# Supplementary Note: Sequence Changes in a Minibinder Against dUTPase

## The starting pose

The target was dUTPase, an enzyme that breaks down dUTP and so helps keep uracil out of DNA. The chain modelled here may be one domain of it.

Target sequence: MQRQLDAHIEKEHPRQEGEDRLAKKILALQVELGELANELPEVFKYWSNKKNNYEKALKEYVDCLHFLLSIGLDENIGTLEWEQIEPWKRESIIDQFIDLFDCTVRLKTDITEYVIIWDYFIGLGEMLGFSWEEVEEAYLQKNAENHARQERGY

The binder was a 66-residue minibinder.

Starting design: QVRFDLTNPGDAAIAAAVTPAYEELREKFADTPIGEIPDEERSTLALLHRLIVAVRRDQRELEAAQ

Backbone model:
């Protein structure tokens, strides 16, 4: 359930005080979107024979999810429940990416774009064949692994 | 954050108008590049989306109170 994921994410990502984090997080989201696209060379690399790597793409998709959720917490938008997201899908994956990048640019000056970005982001995941269950499990595994690393690494 | 009280007839009337307006804009631009949607309509789409969120949240809260 989205509500369980949202509550878990709030617990695992405490706010840090007092910095201009929106611009940094938007850039981080854009970087992760590019890394996701790099795992899907069949979409845009007409000069390459490389194949899509959906296992790595799922990891990059989860990294995008992390920053998208972090932006919502910083801007006090609150959590979006799954029922609030209506996936938006273009006819092609490349157009989906281009529209996502457009939304991230506009987000810097118009925070209301946040709900539209979610529509496109969930749409992208569905176009790539990711179920929400796969995404949620991969995200929770990432957070559990990061917790184990922190406890071992000190 | 926008809130509705769907037991209020005025709020209920506004909520009933918001849903079809959102769906109409969503259909109009279903496969239009987001950067080609005129700024006013793109902002209206985002605003209506936020109102739909608030309407759906209040409806769930009323149902949960039963």
């Amino acid at each position: 359930m989205q509500r369980q994921l949202d509550a878990h994410i709030e617990k695992e990502h405490p706010r840090q005080e007092g910095e201009d984090r929106l611009a940094k997080k938007i850039l981080a989201l854009q970087v992760e979107l590019g890394e996701l696209a790099n795992e899907l060379p069949e979409v845009f690399k007409y000069w390459s024979n490389k194949k899509n790597n959906y296992e790595k793409a799922l990891k990059e998709y989860v990294d995008c999810l992390h920053f998208l959720l972090s932006i919502g917490l910083d801007e006090n938008i609150g959590t979006l429940e799954w029922e609030q997201i209506e996936p938006w899908k273009r006819e092609s994956i490349i157009d989906q990416f281009i529209d996502l990048f457009d939304c991230t640019v506009r987000l810097k000056t118009d925070i209301t774009e946040y709900v539209i970005i979610w529509d496109y982001f969930i749409g992208l995941g569905e176009m790539l064949g990711f179920s929400w269950e796969e995404v949620e499990e991969a995200y929770l595994q990432k957070n559990a692994e990061n917790h184990a690393r922190q406890e071992r690494g000190y | 954050q926008v809130r509705f009280d769907l037991t209020n007839p005025g709020d209920a009337a506004i909520a009933a108008a918001v849903t079809p307006a959102y769906e109409e804009l969503r259909e109009k631009f279903a496969d239009t590049p987001i950067g080609e949607i005129p700024d006013e309509e793109r902002s209206t789409l985002a605003l209506l989306h936020r109102l739909i969120v608030a309407v759906r949240r209040d409806q769930r809260e009323l149902e949960a109170a039963q």

All structures and binding changes described here came from a computational model; none was measured, and whether any of these designs really binds is unknown.

In the starting pose, the binder used two helices and the loop between them. R26, on helix 1, made a salt bridge with target residues E86 and D119 and packed on W88. In the loop, D31 paired with R90, and I34 sat against D99, D102, C103 and Y120. Helix 2 ran along the target's helices, with D39 paired to R106 and R42 to D102 and E113. Further along it came L45 on W88, A46 on T112 and I116, and H49 beside V115 and D119. R56 and R60 closed the far end with salt bridges to E86 and E81. Each mutant below was built on the reference, meaning the best design up to that point, which at first was the starting design.

## The far end of helix 2 and the E86 corner

With V53D/R60L introduced, the predicted verdict for binding was impairment. V53 had packed on target Q84, and R60 had made a salt bridge with E81, both late in helix 2. The model gave no trustworthy pose for the mutant, so its new contacts are unknown. One plausible reason is that leucine has no charge to offer E81, but the two edits were not separated. The reference stayed as it was.

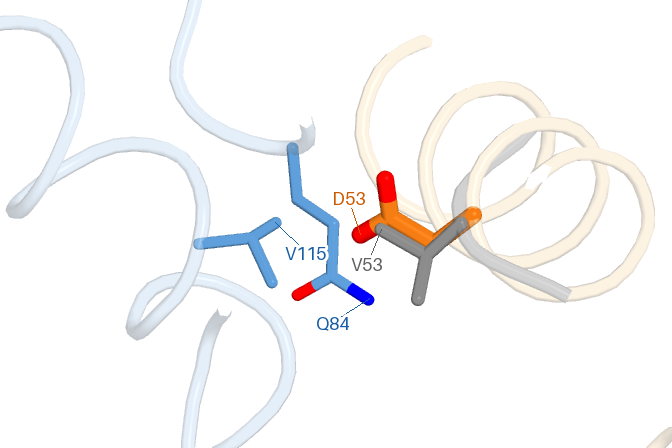
V53D, with the old side chain in gray, the new one in orange and target residues Q84 and V115 in blue, laid onto the earlier pose. The close-ups each come from a single predicted structure, whose polar contacts are dashed; a bond that most other predictions lack is treated as absent in the text.

The binder bearing R26K/A46L was predicted to stick to the target worse than the reference. R26 had been a busy residue: its side chain hydrogen-bonded to the backbone of E86 and P87, packed on E86 and W88, and paired with E86 and D119. A46, on helix 2, had packed on T112 and I116. The mutant's placement was too uncertain to read. Lysine keeps the positive charge, so charge loss cannot be the explanation; the extra bulk of L46 may have been poorly accommodated. Neither edit was kept.

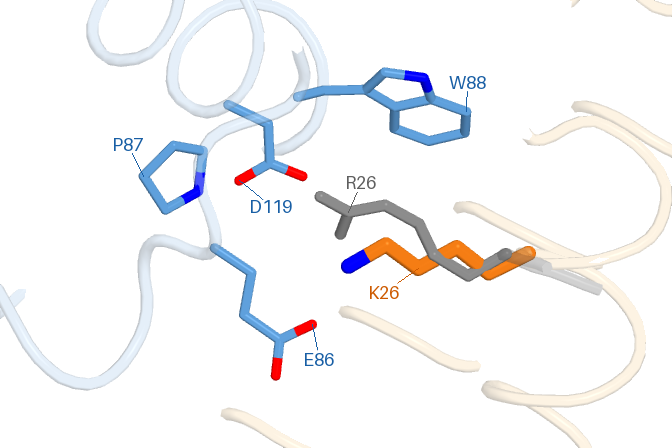
R26K beside target residues E86, P87, W88 and D119, laid onto the earlier pose.

## The loop and the start of helix 2

Swapping in D31W/D39W left a weaker binder, according to the prediction. In the loop, D31 had made a salt bridge with R90 and a side-chain hydrogen bond to the backbone of E91, although it also sat near E91's like charge. D39, at the start of helix 2, had paired with R106. No reliable view of the new tryptophans was obtained. The likely cost was the loss of negative charge opposite two target arginines, R90 and R106. The reference was unchanged.

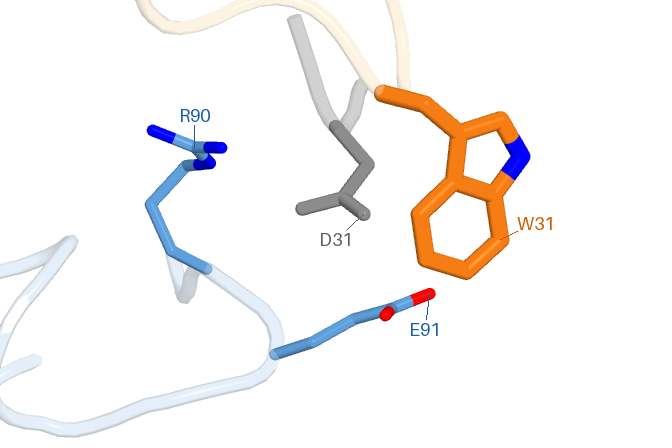
D31W near target residues R90 and E91, laid onto the earlier pose.

For I34V/R42Y, predicted binding deteriorated versus the reference. I34 had packed on D99, D102, C103 and Y120, while its backbone hydrogen-bonded to D99. R42 had made salt bridges with D102 and E113 and packed on R106, despite the like charge there. The mutant's pose could not be trusted. Tyrosine is uncharged at this position, so it could not replace the pairing with the two acids, which may explain the result; valine's share is unknown. The reference carried on unaltered.

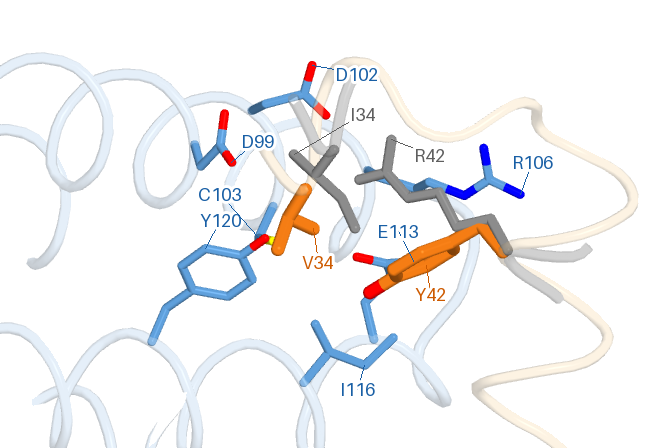
I34V and R42Y among target residues D99, D102, C103, R106, E113, I116 and Y120, laid onto the earlier pose.

The D31N/I34P mutant was expected to bind less strongly than the reference. It altered two loop residues whose contacts were described above: D31 against R90 and E91, and I34 against the D99 to C103 stretch and Y120. Again the model did not settle on a dependable arrangement. Asparagine is similar in size to aspartate but has no charge, so the pairing with R90 was probably lost. Proline may have added to the damage. Both edits were dropped.

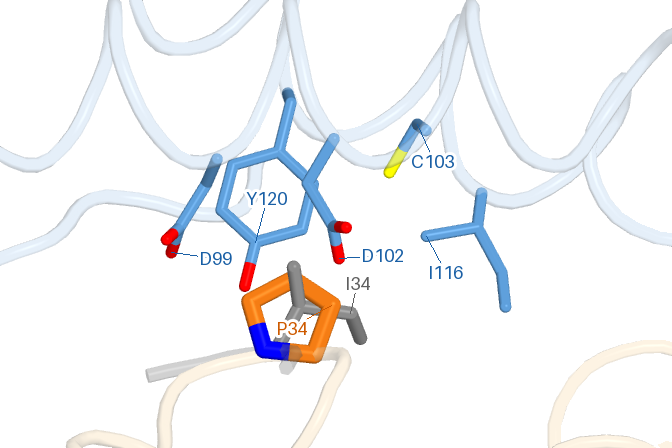
I34P near target residues D99, D102, C103, I116 and Y120.

For T32F/P33W, the computed effect was unfavorable for binding. T32 had made only slight contact with R90, D99 and Y120, and P33 had packed on R90. Where the new side chains would have settled remained unclear. Both edits put a large aromatic ring into a short loop already lying against the target, and crowding is a reasonable guess at the cause. The reference kept T32 and P33.

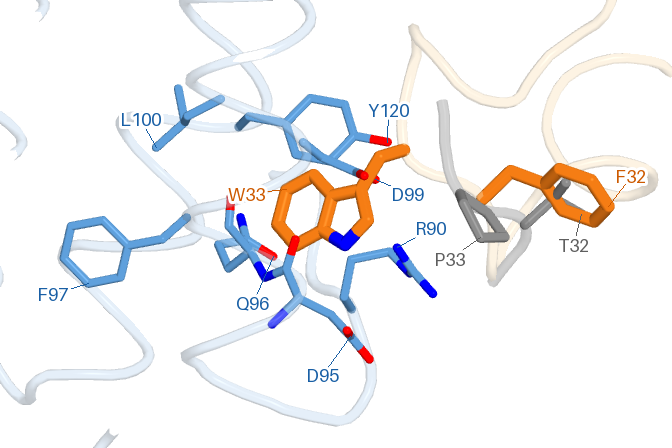
T32F and P33W near target residues R90, D95, Q96, F97, D99, L100 and Y120, laid onto the earlier pose.

## The W88 and V115 face

If A30F/H49Q was introduced, the model's verdict for binding was impairment. A30, at the start of the loop, had hydrogen-bonded to W88 through its backbone. H49, on helix 2, had packed on V115 and hydrogen-bonded to D119. The mutant's contacts could not be read with confidence. Phenylalanine is far larger than alanine, and that bulk next to W88 may have disturbed the loop, although H49Q could also have contributed. Neither edit entered the reference.

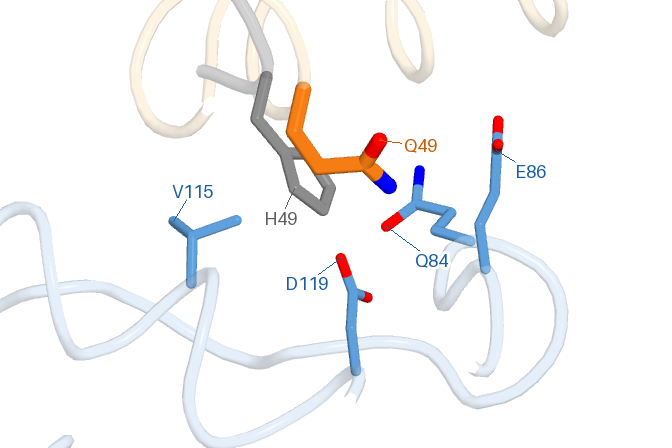
H49Q near target residues Q84, E86, V115 and D119.

The binder bearing L45F/R50Y was predicted to stick to the target far better than the reference. L45 had packed on W88 alone; F45 packed on both W88 and I116. R50 had packed on V115, whereas Y50 lay against I77 and T112. Elsewhere, Y22 gained a hydrogen bond to E86, D39 gained one to R106 through its backbone, and H49 also reached I116. In exchange, R26 lost its bond to the backbone of P87, and D31 lost its salt bridge with R90. The two aromatic rings probably helped by covering more of the target's nonpolar surface, though their shares cannot be divided. Both edits were carried forward, and the new reference had F45 and Y50.

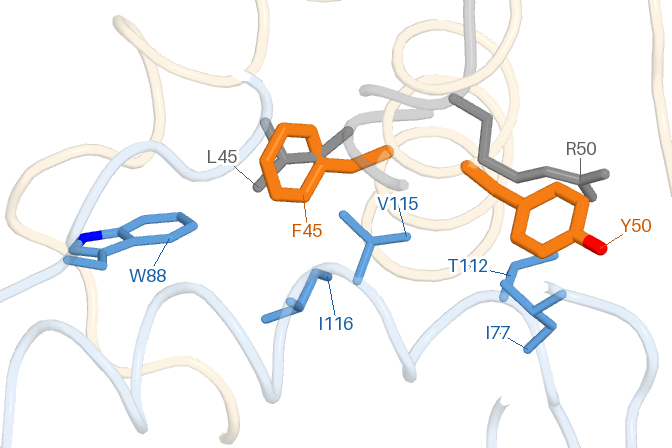
L45F and R50Y among target residues I77, W88, T112, V115 and I116.

Swapping in E23R/F29Y gave a binder modelled as weaker than this new reference. E23, on helix 1, had made no steady contact; R23 formed a salt bridge with E86. F29 had only grazed W88, and Y29 did the same. R26 regained its hydrogen bond to the backbone of P87, and D31 its salt bridge with R90, but D39 lost its backbone bond to R106. On paper this was more contact, not less, so the contacts do not explain the decline. The reference stood.

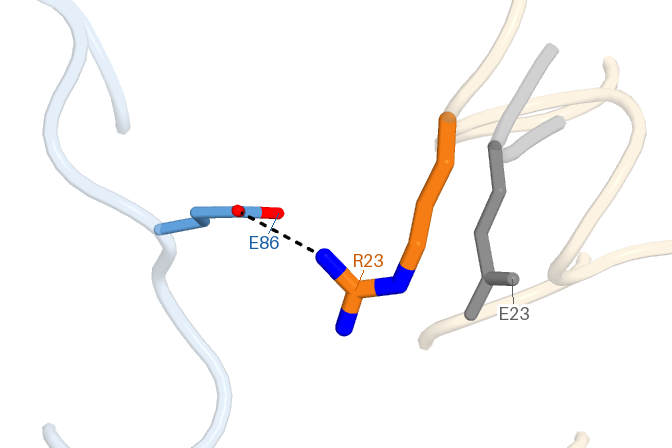
E23R near target residue E86.

## The middle of helix 2

For S43V/R60H, binding was predicted to deteriorate sharply versus the reference. S43 had hydrogen-bonded to R106, and R60 still held its salt bridge with E81. The model offered no firm pose for the mutant. Valine's side chain cannot form a hydrogen bond, so the link to R106 was probably lost, but the change at R60 may have mattered as much. The reference was retained.

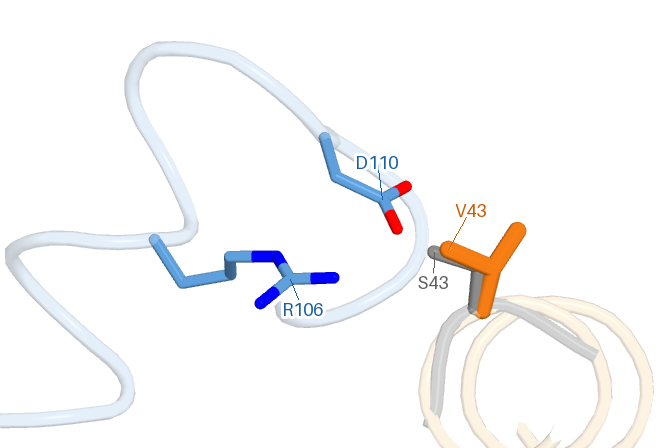
S43V near target residues R106 and D110, laid onto the earlier pose.

The Y22D/A46L mutant was expected to bind much less strongly. In the reference, Y22 on helix 1 hydrogen-bonded to E86, and A46 packed on T112 and E113. What replaced those contacts could not be determined. An aspartate at position 22 would bring a negative charge towards the negative E86, a likely source of repulsion, while L46 again added bulk on helix 2. Neither edit was adopted.

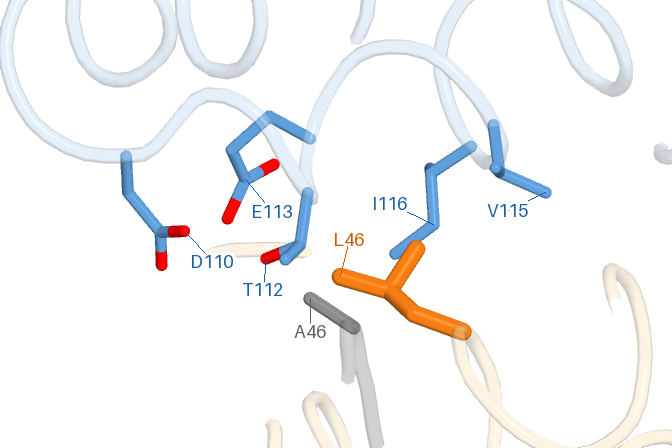
A46L among target residues D110, T112, E113, V115 and I116.

For R42M/S43A, the computed effect was neutral for binding. The pose, however, was different. R42 had paired with D102 and E113, and S43 had bonded to R106; in the new pose, M42 packed on L69, L73 and Y139, and A43 on L140. Nonpolar side chains plausibly suit those surroundings. Because the binder sat elsewhere, the tie says little about what positions 42 and 43 need at the original site. The reference was not replaced.

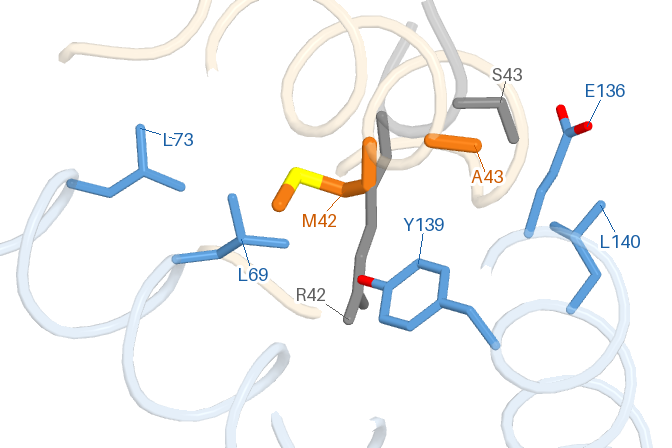
R42M and S43A near target residues L69, L73, E136, Y139 and L140, with the old binder laid onto the new pose.

With F45K/Y50I introduced, the predicted verdict was impairment. The pose shifted. F45 had packed on W88 and I116; K45 lay against W88 and Y120. Y50 had touched I77 and T112; I50 moved to V115. Y22 and L25 gained packing on E86 and W88, and R26 recovered its bond to the backbone of P87. It lost its bond to the backbone of E86 and its salt bridge with D119, however, and D39 lost its backbone bond to R106. Giving up both aromatic rings probably cost nonpolar cover. F45 and Y50 stayed in the reference.

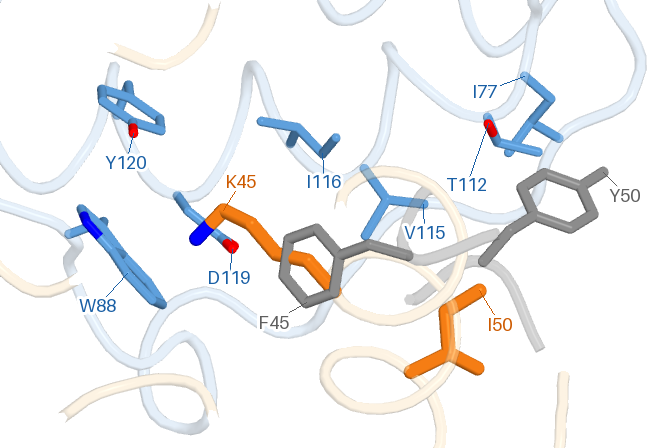
F45K and Y50I among target residues I77, W88, T112, V115, I116, D119 and Y120.

## Around E86, D119 and Q84

The binder bearing L47E/H49R was predicted to stick to the target far better than the reference. Position 47 only grazed T112 before and after. H49 had packed on V115, I116 and D119 and hydrogen-bonded to D119. R49 made a salt bridge with D119, hydrogen-bonded through its side chain to the backbone of Q84, and packed on E86, V115 and I116. Y22 also packed on E86, while R26 gave up its salt bridge with D119 and its bond to the backbone of E86. Arginine's positive charge opposite D119 is the likeliest help, though L47E was never tested apart from it. Both edits joined the reference.

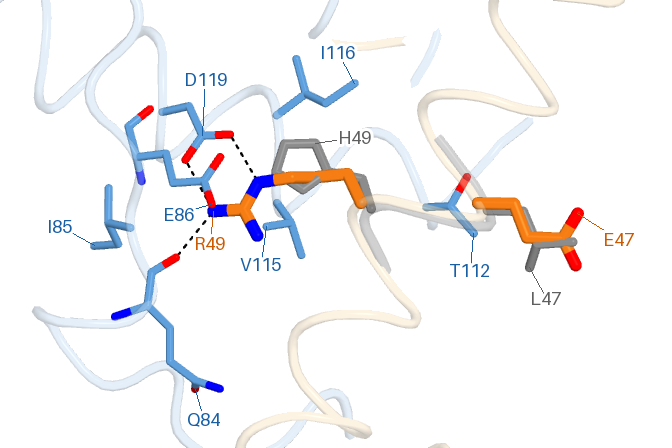
L47E and H49R among target residues Q84, I85, E86, T112, V115, I116 and D119.

Swapping in E23R/R56S left a weaker binder than the updated reference, by the model's estimate. R23 made a salt bridge with E86, but R56 had already been doing so from helix 2, and S56 only brushed Q84. R26 regained its bond to the backbone of P87, while Y22 lost both its hydrogen bond to E86 and its packing there. One charge pair thus replaced another, and the loss of Y22's contacts may have tipped the balance. The reference did not change.

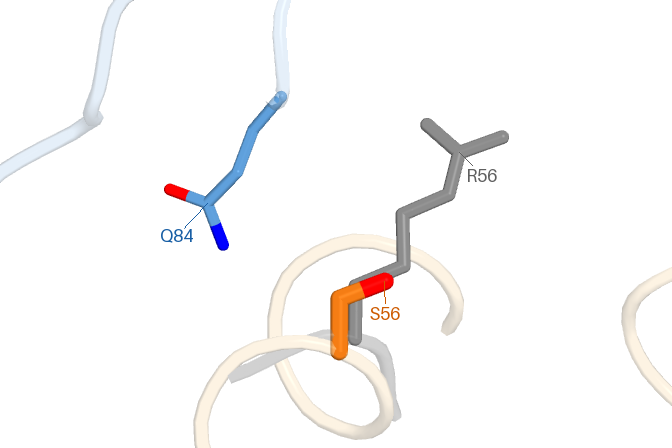
R56S near target residue Q84, with the old binder laid onto the new pose.

For R42K/R56D, predicted binding deteriorated greatly versus the reference. R42 had paired with D102 and E113 and packed on R106; R56 had paired with E86. No confident placement emerged. Lysine preserves the charge at position 42, but aspartate reverses it at position 56, where repulsion from E86 is a likely cause. Both edits were rejected.

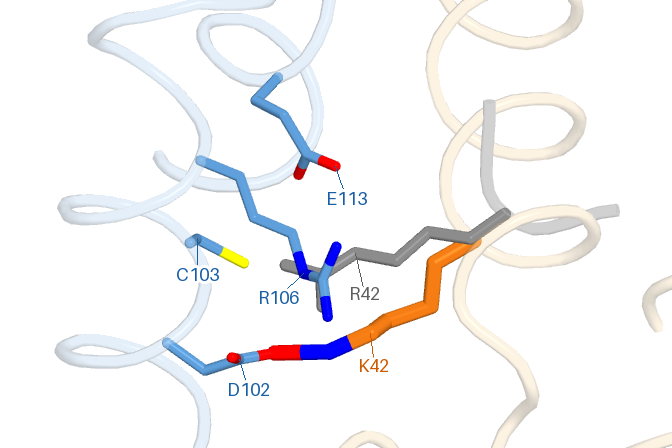
R42K among target residues D102, C103, R106 and E113.

## The best design

The best predicted design was the starting sequence with L45F, L47E, H49R and Y50 in place of R50. It was predicted to bind far better than the start, in a pose the model held with confidence.

Best design: QVRFDLTNPGDAAIAAAVTPAYEELREKFADTPIGEIPDEERSTFAELRYLIVAVRRDQRELEAAQ

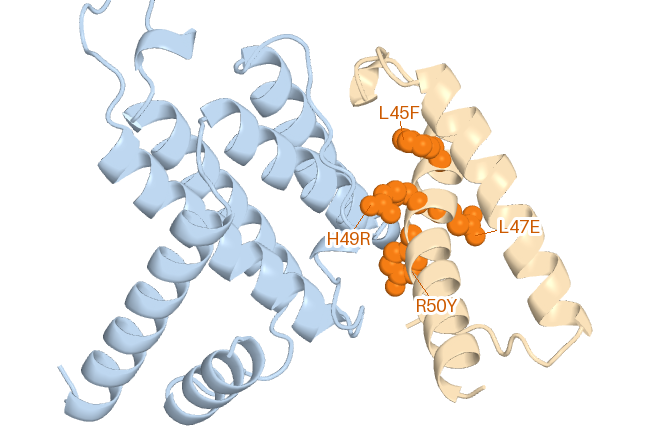
The whole complex, with the target in pale blue, the binder in pale orange and the side chains that differ from the start as orange spheres.

## What this target wants from a binder

The predictions favor a helix 2 that matches a largely acidic, partly nonpolar surface. Arginines at 42, 49, 56 and 60 faced D102 and E113, D119, E86 and E81, with R26 on helix 1 also pairing with E86. Edits that removed or reversed these charges were generally predicted to hurt, always alongside a second edit; R42M held even only by moving to another site. Lysine at 26 or 42 also appeared in weaker mutants, but was never tested alone.

Between the charges, aromatic side chains at 45 and 50 were favored as a pair, over I116 and over I77 and T112. Position 46 is best kept small, since leucine appeared there in two weaker mutants, though each carried another edit. Y22 is worth keeping for its contacts with E86.

Near R106, the predictions favor an acid at 39 and, with less certainty, serine at 43. In the loop, A30, D31, T32, P33 and I34 are best left alone, as every edit tried there came with weaker predicted binding. An extra arginine at 23 is best avoided: it reached E86 both times, yet neither mutant improved.